# Side-chain swaps in a minibinder for a 2'-5' RNA ligase

The target is a 2'-5' RNA ligase from Bacillota.

Target sequence: MDFQHESYIVLDLPSPVKEKIYDIRDYHKDTLRASLPVEITVAGSSGVGVIEPGQDKEVVFNTIKNIAMNTSPILASFEEVLRFPGTDLFVFTLKNEERFRLLHEEIIKSGIKFKPNKFPYRPYCTLRSRTPISDKEVEEIMGTKLSDEFILDTISIYMVDKIPLNRLYTVKLSGK

Starting binder sequence: MSEAEEELEDAADHILDMIESGADDEDVEEALRRFKDMIQDALYDPDYGGFSPMMLDQFIEEYWFLREMLEARKERQ

Co-folded model of the target and the binder:
Amino acid sequence: MDFQHESYIVLDLPSPVKEKIYDIRDYHKDTLRASLPVEITVAGSSGVGVIEPGQDKEVVFNTIKNIAMNTSPILASFEEVLRFPGTDLFVFTLKNEERFRLLHEEIIKSGIKFKPNKFPYRPYCTLRSRTPISDKEVEEIMGTKLSDEFILDTISIYMVDKIPLNRLYTVKLSGK
Amino acid sequence: MSEAEEELEDAADHILDMIESGADDEDVEEALRRFKDMIQDALYDPDYGGFSPMMLDQFIEEYWFLREMLEARKERQ
């Protein structure tokens, strides 16, 4: 069975940090982000684009499974809220991006076909991206801190067709 | 890929080519302004201009990267 729609590959955030991100999204009234997974994209935005349709799902899933079996869980924490200049996109950045870049590189050299993307890969977790924001709201979101350490141990593939997004595959990172 | 997605991808690629080929700062600024306006129009559309939310995040990230490239080029001049 082939992919019917564009799909992307992420690390899902665990509880309780996941719920804390949803609380932040809800406080800032981003109804779109409240309906989306809390994740850090590893393939499907920068570095490489989405998984191209027309590929065999089982081949892609087995490829990701093999990568996951050889990848240890990732200890992570957020660095700061970053506002992308000239936009209303606010994200948490990661204190250490190295493990994310390594996983990204393993995925892009795996033989899965991705839509090309020349822009360099950068991991982040989105807090808000819709509608104009007031200066007061900017001050509030830019001052948000989240000091939790968390373990990323779940990789998922989401199909982008409609909201809520369809999770096509999920697997644990189980490397040593 | 939709026609709108192709238009935004083409715009981003064009601006990248402009920066790398040494186009005037003023021309790059105008192209960046138009690119940002296209993204913002989609974000304000109830149907996201037909884009997925992830595609819009991608284009916002590309806008930021292109902005950073232009500023870095200005500092070298």
């Amino acid at each position: 069975m082939d992919f019917q729609h564009e799909s992307y590959i992420v690390l899902d955030l665990p509880s309780p940090v996941k719920e804390k991100i949803y609380d932040i999204r809800d406080y800032h009234k981003d109804t779109l982000r409240a309906s989306l997974p809390v994740e850090i994209t590893v393939a499907g935005s920068s570095g490489v684009g989405v998984i191209e349709p027309g590929q065999d799902k089982e081949v892609v899933f087995n490829t990701i499974k093999n990568i996951a079996m050889n990848t240890s869980p990732i200890l992570a924490s957020f660095e700061e809220v970053l506002r992308f200049p000239g936009t209303d996109l606010f994200v948490f950045t990661l204190k250490n991006e190295e493990r994310f870049r390594l996983l990204h590189e393993e995925i892009i050299k795996s033989g899965i076909k991705f839509k090309p993307n020349k822009f360099p890969y950068r991991p982040y977790c989105t807090l808000r991206s819709r509608t104009p924001i007031s200066d007061k709201e900017v001050e509030e979101i830019m001052g948000t801190k989240l000091s939790d350490e968390f373990i990323l141990d779940t990789i998922s593939i989401y199909m982008v067709d409609k909201i809520p997004l369809n999770r096509l595959y999920t697997v644990k990172l189980s490397g040593k | 890929m939709s026609e709108a997605e192709e238009e935004l991808e083409d715009a981003a690629d064009h601006i990248l080519d402009m920066i790398e080929s040494g186009a005037d700062d003023e021309d790059v600024e105008e192209a960046l302004r138009r690119f940002k306006d296209m993204i913002q129009d989609a974000l304000y559309d109830p149907d996201y201009g037909g884009f997925s939310p992830m595609m819009l995040d991608q284009f916002i990230e590309e806008y930021w990267f292109l902005r950073e490239m232009l500023e870095a080029r200005k500092e070298r001049q």

All structures and changes in binding described here come from computational prediction, and none was measured in the laboratory.

1. The first candidate carries E5Q in helix 1 of the binder, and predicted binding is essentially unchanged. Binder E5 lies near the like charge of target E6, whereas the neutral glutamine forms a hydrogen bond with that residue. The exchange looks favorable, so this loop contact probably contributes little. The starting design remains the running best.

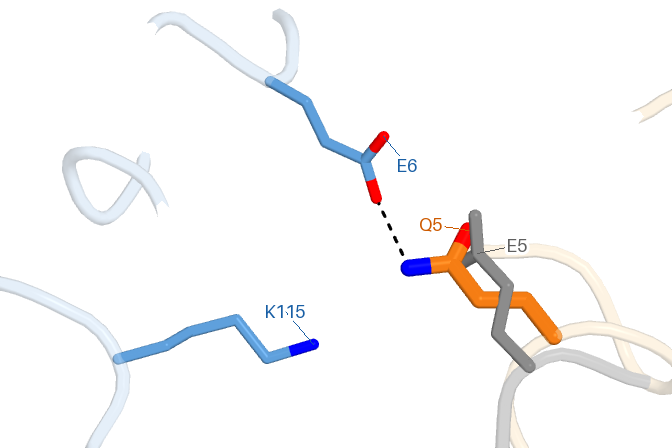
E5Q is shown with target E6 and K115, with the old side chain in gray, the new one in orange and target residues in blue. Here and below, any dashes link polar atoms that lie close in one sampled model; a bond that most other predictions lack is treated as absent in the text.

2. With E62L, in helix 3, the candidate is expected to be a weaker binder. The glutamate hydrogen-bonds to target N117 and rests against F119. Leucine cannot form that bond, which may explain the decline, but the model places this candidate too uncertainly for its contacts to be read. The swap is dropped.

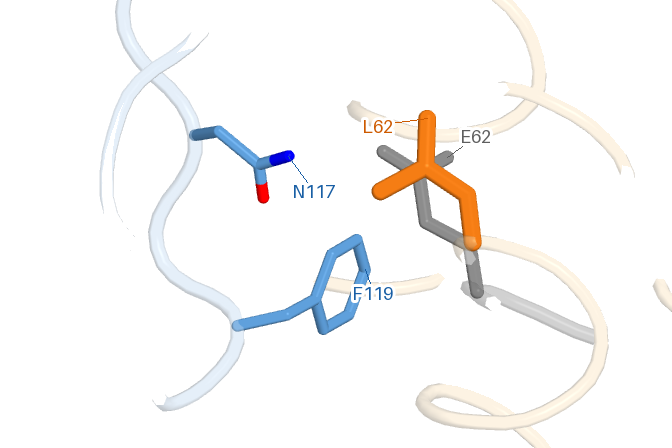
E62L is shown with target N117 and F119.

3. The helix 2 swap L43M leaves predicted binding about where it was. Leucine only grazes target S129 and R130, and methionine grazes these and D88. Elsewhere, binder L56 meets target R130, while binder Y48 and P53 lose contact with target L32. One loosely engaged hydrophobic side chain seems as good as the other, and L43 stays.

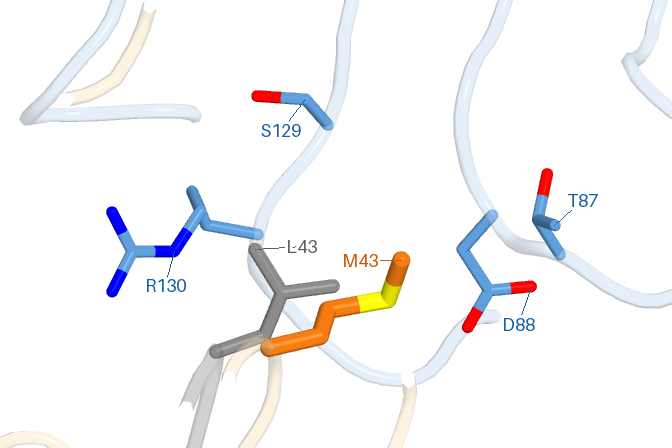
L43M is shown with target T87, D88, S129 and R130.

4. E61R reverses a charge in helix 3 and is level with the running best by the score. Glutamate hydrogen-bonds to target S46 and Y124 and packs against F84 and Y124. Arginine loses the bond to Y124 but keeps the rest, adding contact with R122 and a hydrogen bond to the P120 backbone. The site appears to accept a long polar side chain of either charge. The swap is not kept.

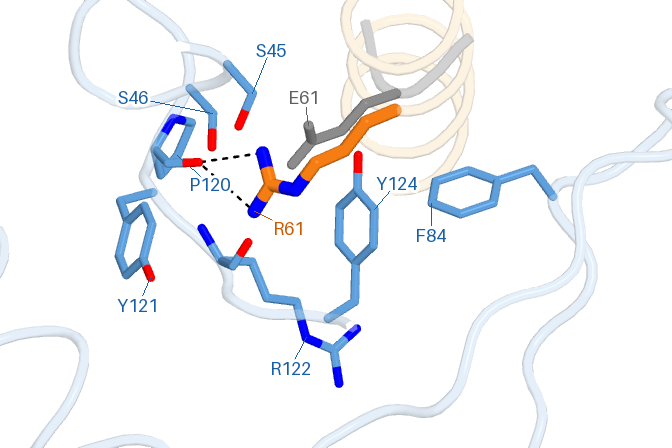
E61R is shown with target residues including S46, F84, P120, R122 and Y124.

5. Y63W, also in helix 3, is predicted neither to stabilize nor to destabilize the complex. Tyrosine lies against target G86 and T87, and tryptophan shifts to P85 in the same loop. Either aromatic ring seems able to cover part of this surface, and the running best retains Y63.

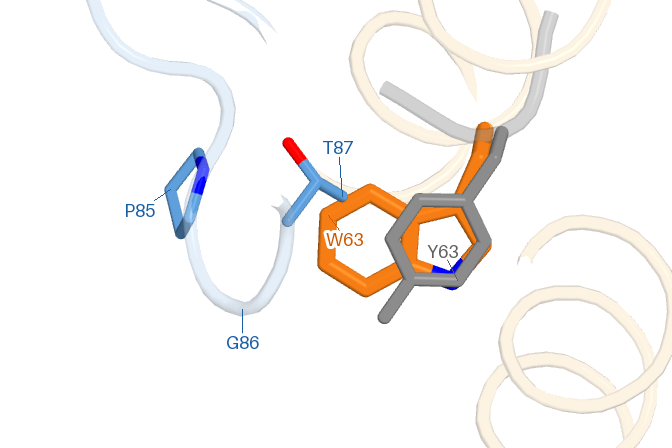
Y63W is shown with target P85, G86 and T87.

6. The candidate with M54H, near the start of helix 3, is expected to be a much stronger binder. Methionine packs against target Y8, L36 and L165. Histidine keeps Y8, exchanges the two leucines for strand residue T41, and hydrogen-bonds to the backbone of G44. Its ring probably suits this site because it combines packing with a directional polar contact that methionine does not make. Binder M1 also gains contacts with target E6, so the benefit may not be wholly local. This candidate becomes the running best.

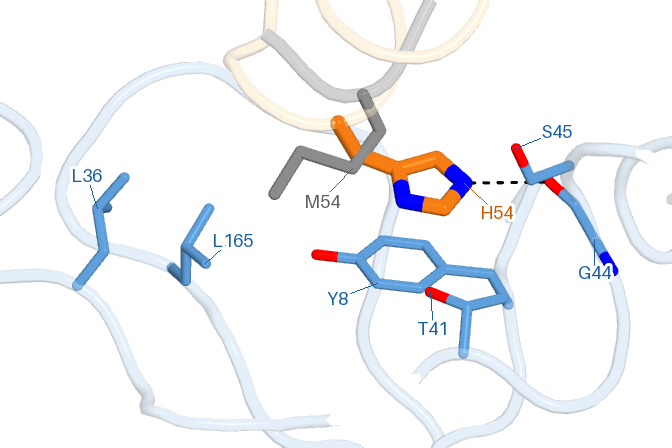
M54H is shown with target Y8, L36, T41, G44, S45 and L165.

7. Adding A42T in helix 2 makes no appreciable difference to predicted binding. Both alanine and threonine make only glancing contact with target R130, and the added hydroxyl finds no partner on the target. The swap is set aside.

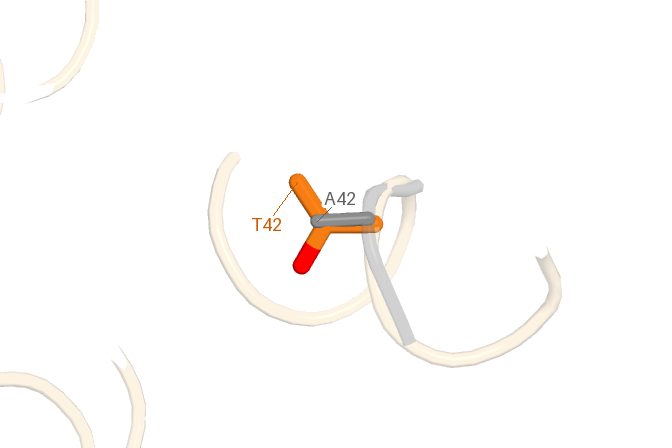
A42T is shown with no target residue near enough to be drawn.

8. Predicted binding is much weaker with E62K in helix 3. Lysine still packs against target F119 but lacks the glutamate's hydrogen bond to N117. Together with E62L, this suggests that a greasy surface beside F119 is insufficient and that the position needs a hydrogen-bond acceptor. A positive charge may also be unwelcome near a target loop that carries K115 and K118. E62 is retained.

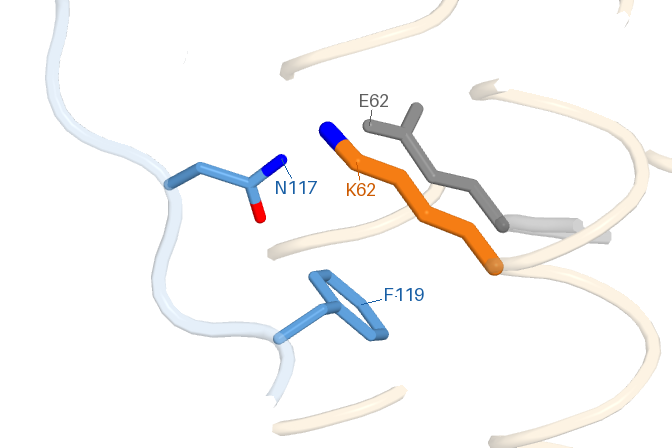
E62K is shown with target N117 and F119.

9. Y63R is predicted to destabilize the complex greatly. In the running best, this helix 3 tyrosine packs against target T87, whereas arginine merely brushes P85. The backbone of target G86 also loses a hydrogen bond from binder K36 and gains one from binder Q40. Since tryptophan is tolerated here, the loop seems to favor a broad aromatic face over a flexible charged chain. The swap is discarded.

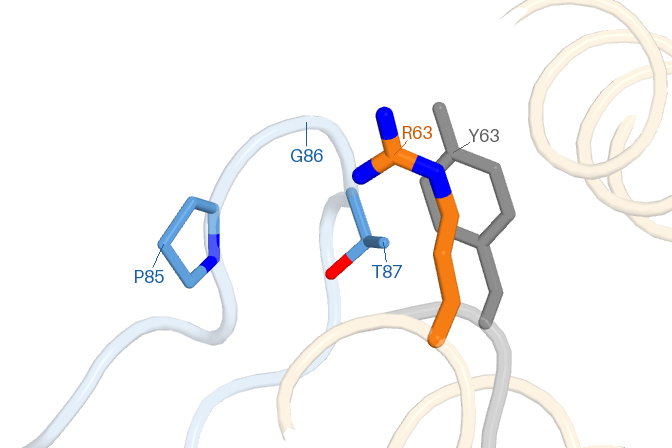
Y63R is shown with target P85, G86 and T87.

10. The candidate carrying D57Q in helix 3 is far inferior by the score. In the running best, aspartate forms a salt bridge with target R33, which lies in a helix, and hydrogen-bonds to T126 and S129. Glutamine hydrogen-bonds to R33, Y124 and T126 and packs against L89 and T126, but the salt bridge and the S129 bond are gone. The new contacts apparently cannot replace a short, charged side chain in this network, so D57 stays.

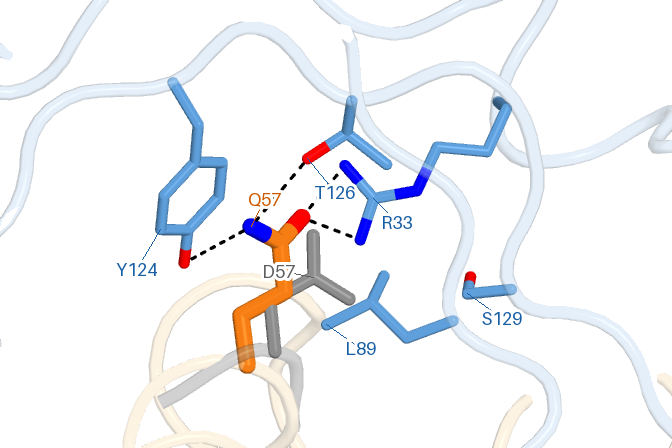
D57Q is shown with target R33, L89, Y124, T126 and S129.

11. G50A+D57E+W64Y combines a swap in the loop before helix 3 with two in that helix, and predicted binding is weaker. Position 50 remains in marginal contact with target K162, and Y64 packs against target F84 and P85 as tryptophan does. E57 preserves the R33 salt bridge and the T126 hydrogen bond and adds packing against L89 and T126, but loses the bond to S129. That loss, shared with D57Q, hints that the extra methylene fits poorly, although the three effects cannot be separated. None of the swaps is kept.

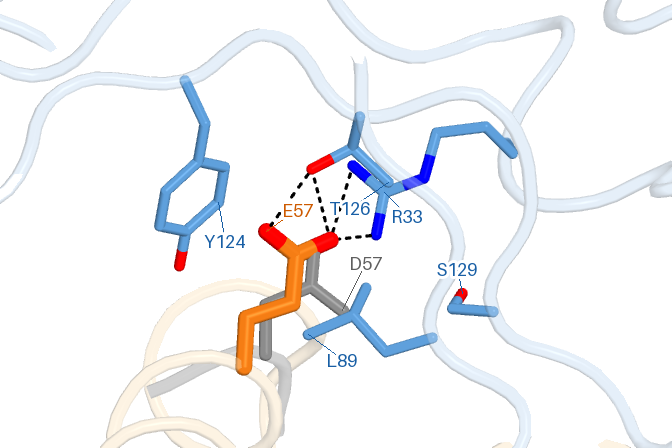
D57E is shown with target R33, L89, Y124, T126 and S129.

12. E9Y, in helix 1, is predicted to stabilize the complex. Glutamate forms a salt bridge with target K115, while tyrosine packs against that lysine and hydrogen-bonds to the backbone of P116. A salt bridge on a surface loop can be worth little because water competes for both charges. A ring laid along the lysine and anchored to the backbone plausibly offers more. The running best now carries M54H+E9Y.

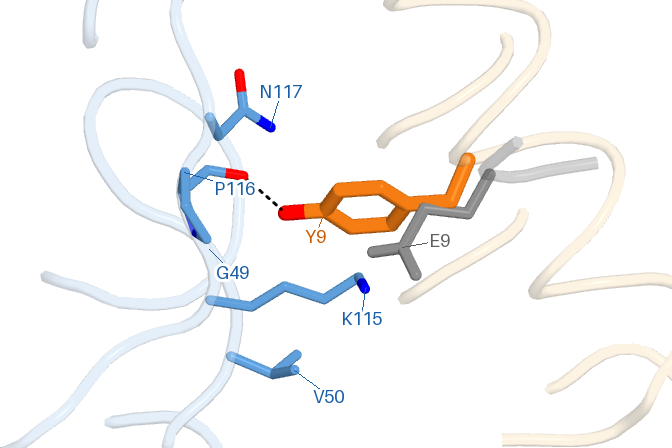
E9Y is shown with target residues including K115, P116 and N117.

13. P46E, in the loop after helix 2, has no clear effect on predicted binding. Proline lightly touches target L32 and R130. Glutamate hydrogen-bonds to R130 through its backbone, without forming a salt bridge, and binder Y48 loses a hydrogen bond to target R33. The gain and loss may cancel, and the swap is not adopted.

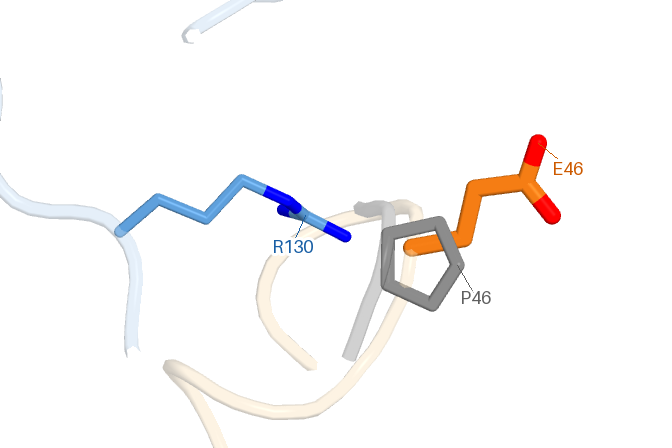
P46E is shown with target R130.

14. Shortening a helix 3 side chain with I60A gives a candidate that is expected to be a weaker binder. Isoleucine packs against target T87 and L89, while alanine contacts only F84. Binder K36 and Q40 gain contacts along the same target loop, but binder D57 loses its bond to target S129 and binder E61 its packing against target Y124. The branched side chain probably both fills this space and steadies its neighbors. I60 is kept.

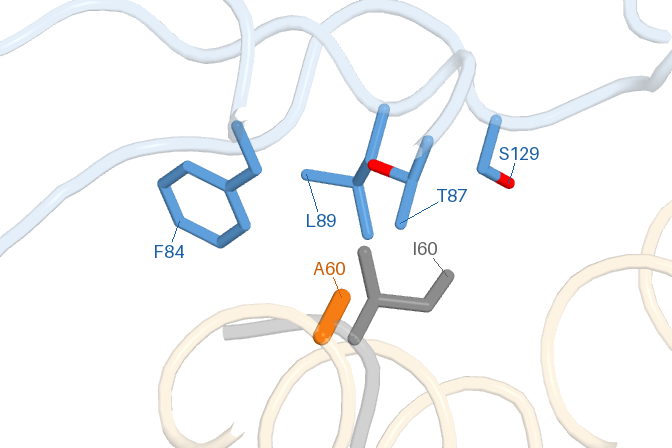
I60A is shown with target F84, T87, L89 and S129.

15. L43F+Q58G+L66A, with one swap in helix 2 and two in helix 3, makes predicted binding much weaker. In the running best, binder L43 packs against target S129, R130 and T131, with a backbone-to-backbone hydrogen bond to T131. Binder Q58 contacts target S45, and binder L66 contacts target F119. The candidate has no reliably modelled binding position, so its contacts offer no explanation. Crowding by phenylalanine, lost packing and a helix loosened by glycine are all possible, and the set is dropped.

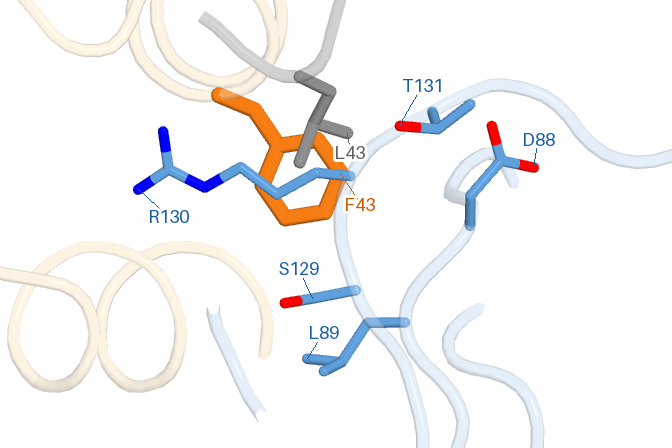
L43F is shown with target D88, L89, S129, R130 and T131.

16. L43Q+Y44E+W64A, with two swaps in helix 2 and one in helix 3, is superior by the score. Q43 keeps the leucine's packing and its backbone bond to target T131, and adds a hydrogen bond to the backbone of target S129. E44 retains contact with target T131 but gives up P132, and A64 retains target F84 but gives up P85. The new hydrogen bond is a plausible source of the gain, though no candidate isolates it. All three swaps enter the running best.

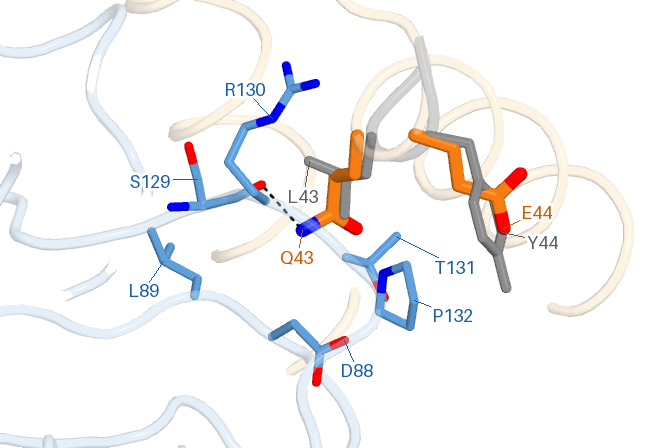
L43Q+Y44E is shown with target residues including S129, R130, T131 and P132.

17. With E6G in helix 1 of the binder, predicted binding holds steady. Binder E6 sits near the like charge of target E6, and glycine makes no consistent contact with the target. As with E5Q, removing this apparent repulsion brings no evident benefit, and the swap is not carried forward.

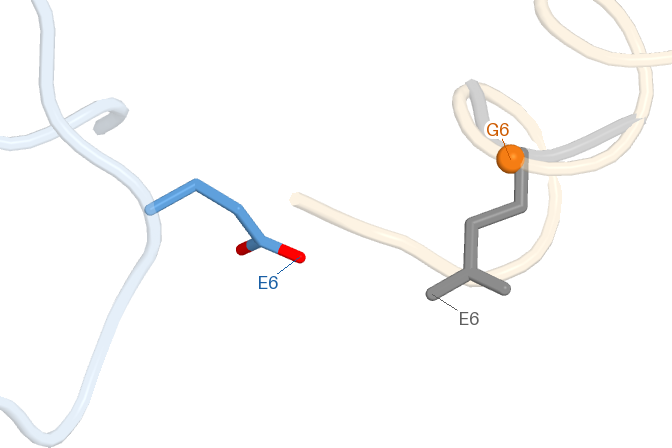
The binder swap E6G is shown with target E6.

The best design overall is candidate 16, which carries E9Y+L43Q+Y44E+M54H+W64A. Its interface is modelled with confidence, and it is expected to be a much stronger binder than the starting design.

Final binder sequence: MSEAEEELYDAADHILDMIESGADDEDVEEALRRFKDMIQDAQEDPDYGGFSPHMLDQFIEEYAFLREMLEARKERQ

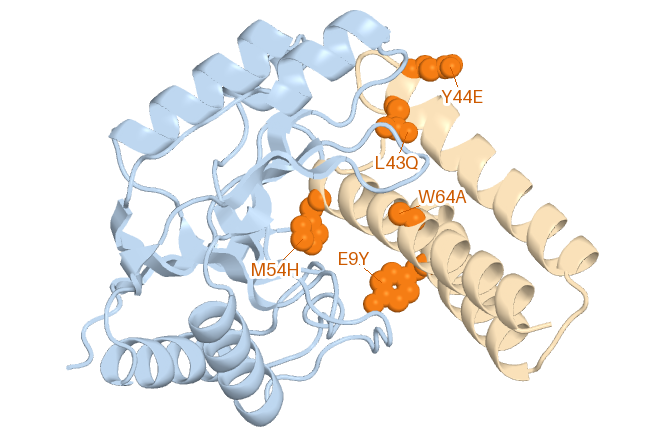
The final complex is shown with the target in pale blue, the binder in pale orange and side chains that differ from the start as orange spheres.

The predictions favor an interface carried mainly by binder helix 3. They favor histidine at 54 against target Y8, T41 and the G44 backbone, and aspartate at 57 to pair with target R33 and reach T126 and S129. Binder position 60 suits a bulky hydrophobic side chain against target T87 and L89, position 62 a glutamate for target N117, and position 63 an aromatic ring on the target's P85–T87 loop. Binder position 61 accepts glutamate or arginine. Binder A12, L16, F65 and L66 surround target F119, although none is tested alone.

Outside helix 3, the predictions favor tyrosine at binder position 9 against target K115 and P116. They also favor Q43, E44 and A64 as a set, so large rings at 44 and 64 appear dispensable. All three improving candidates add a hydrogen bond to the target's backbone while keeping some packing, though E61R shows that such a bond does not guarantee a gain. The predictions argue against glutamine and possibly glutamate at 57, alanine at 60, leucine or lysine at 62, and arginine at 63, and they show no benefit from removing the charge at binder position 5 or 6.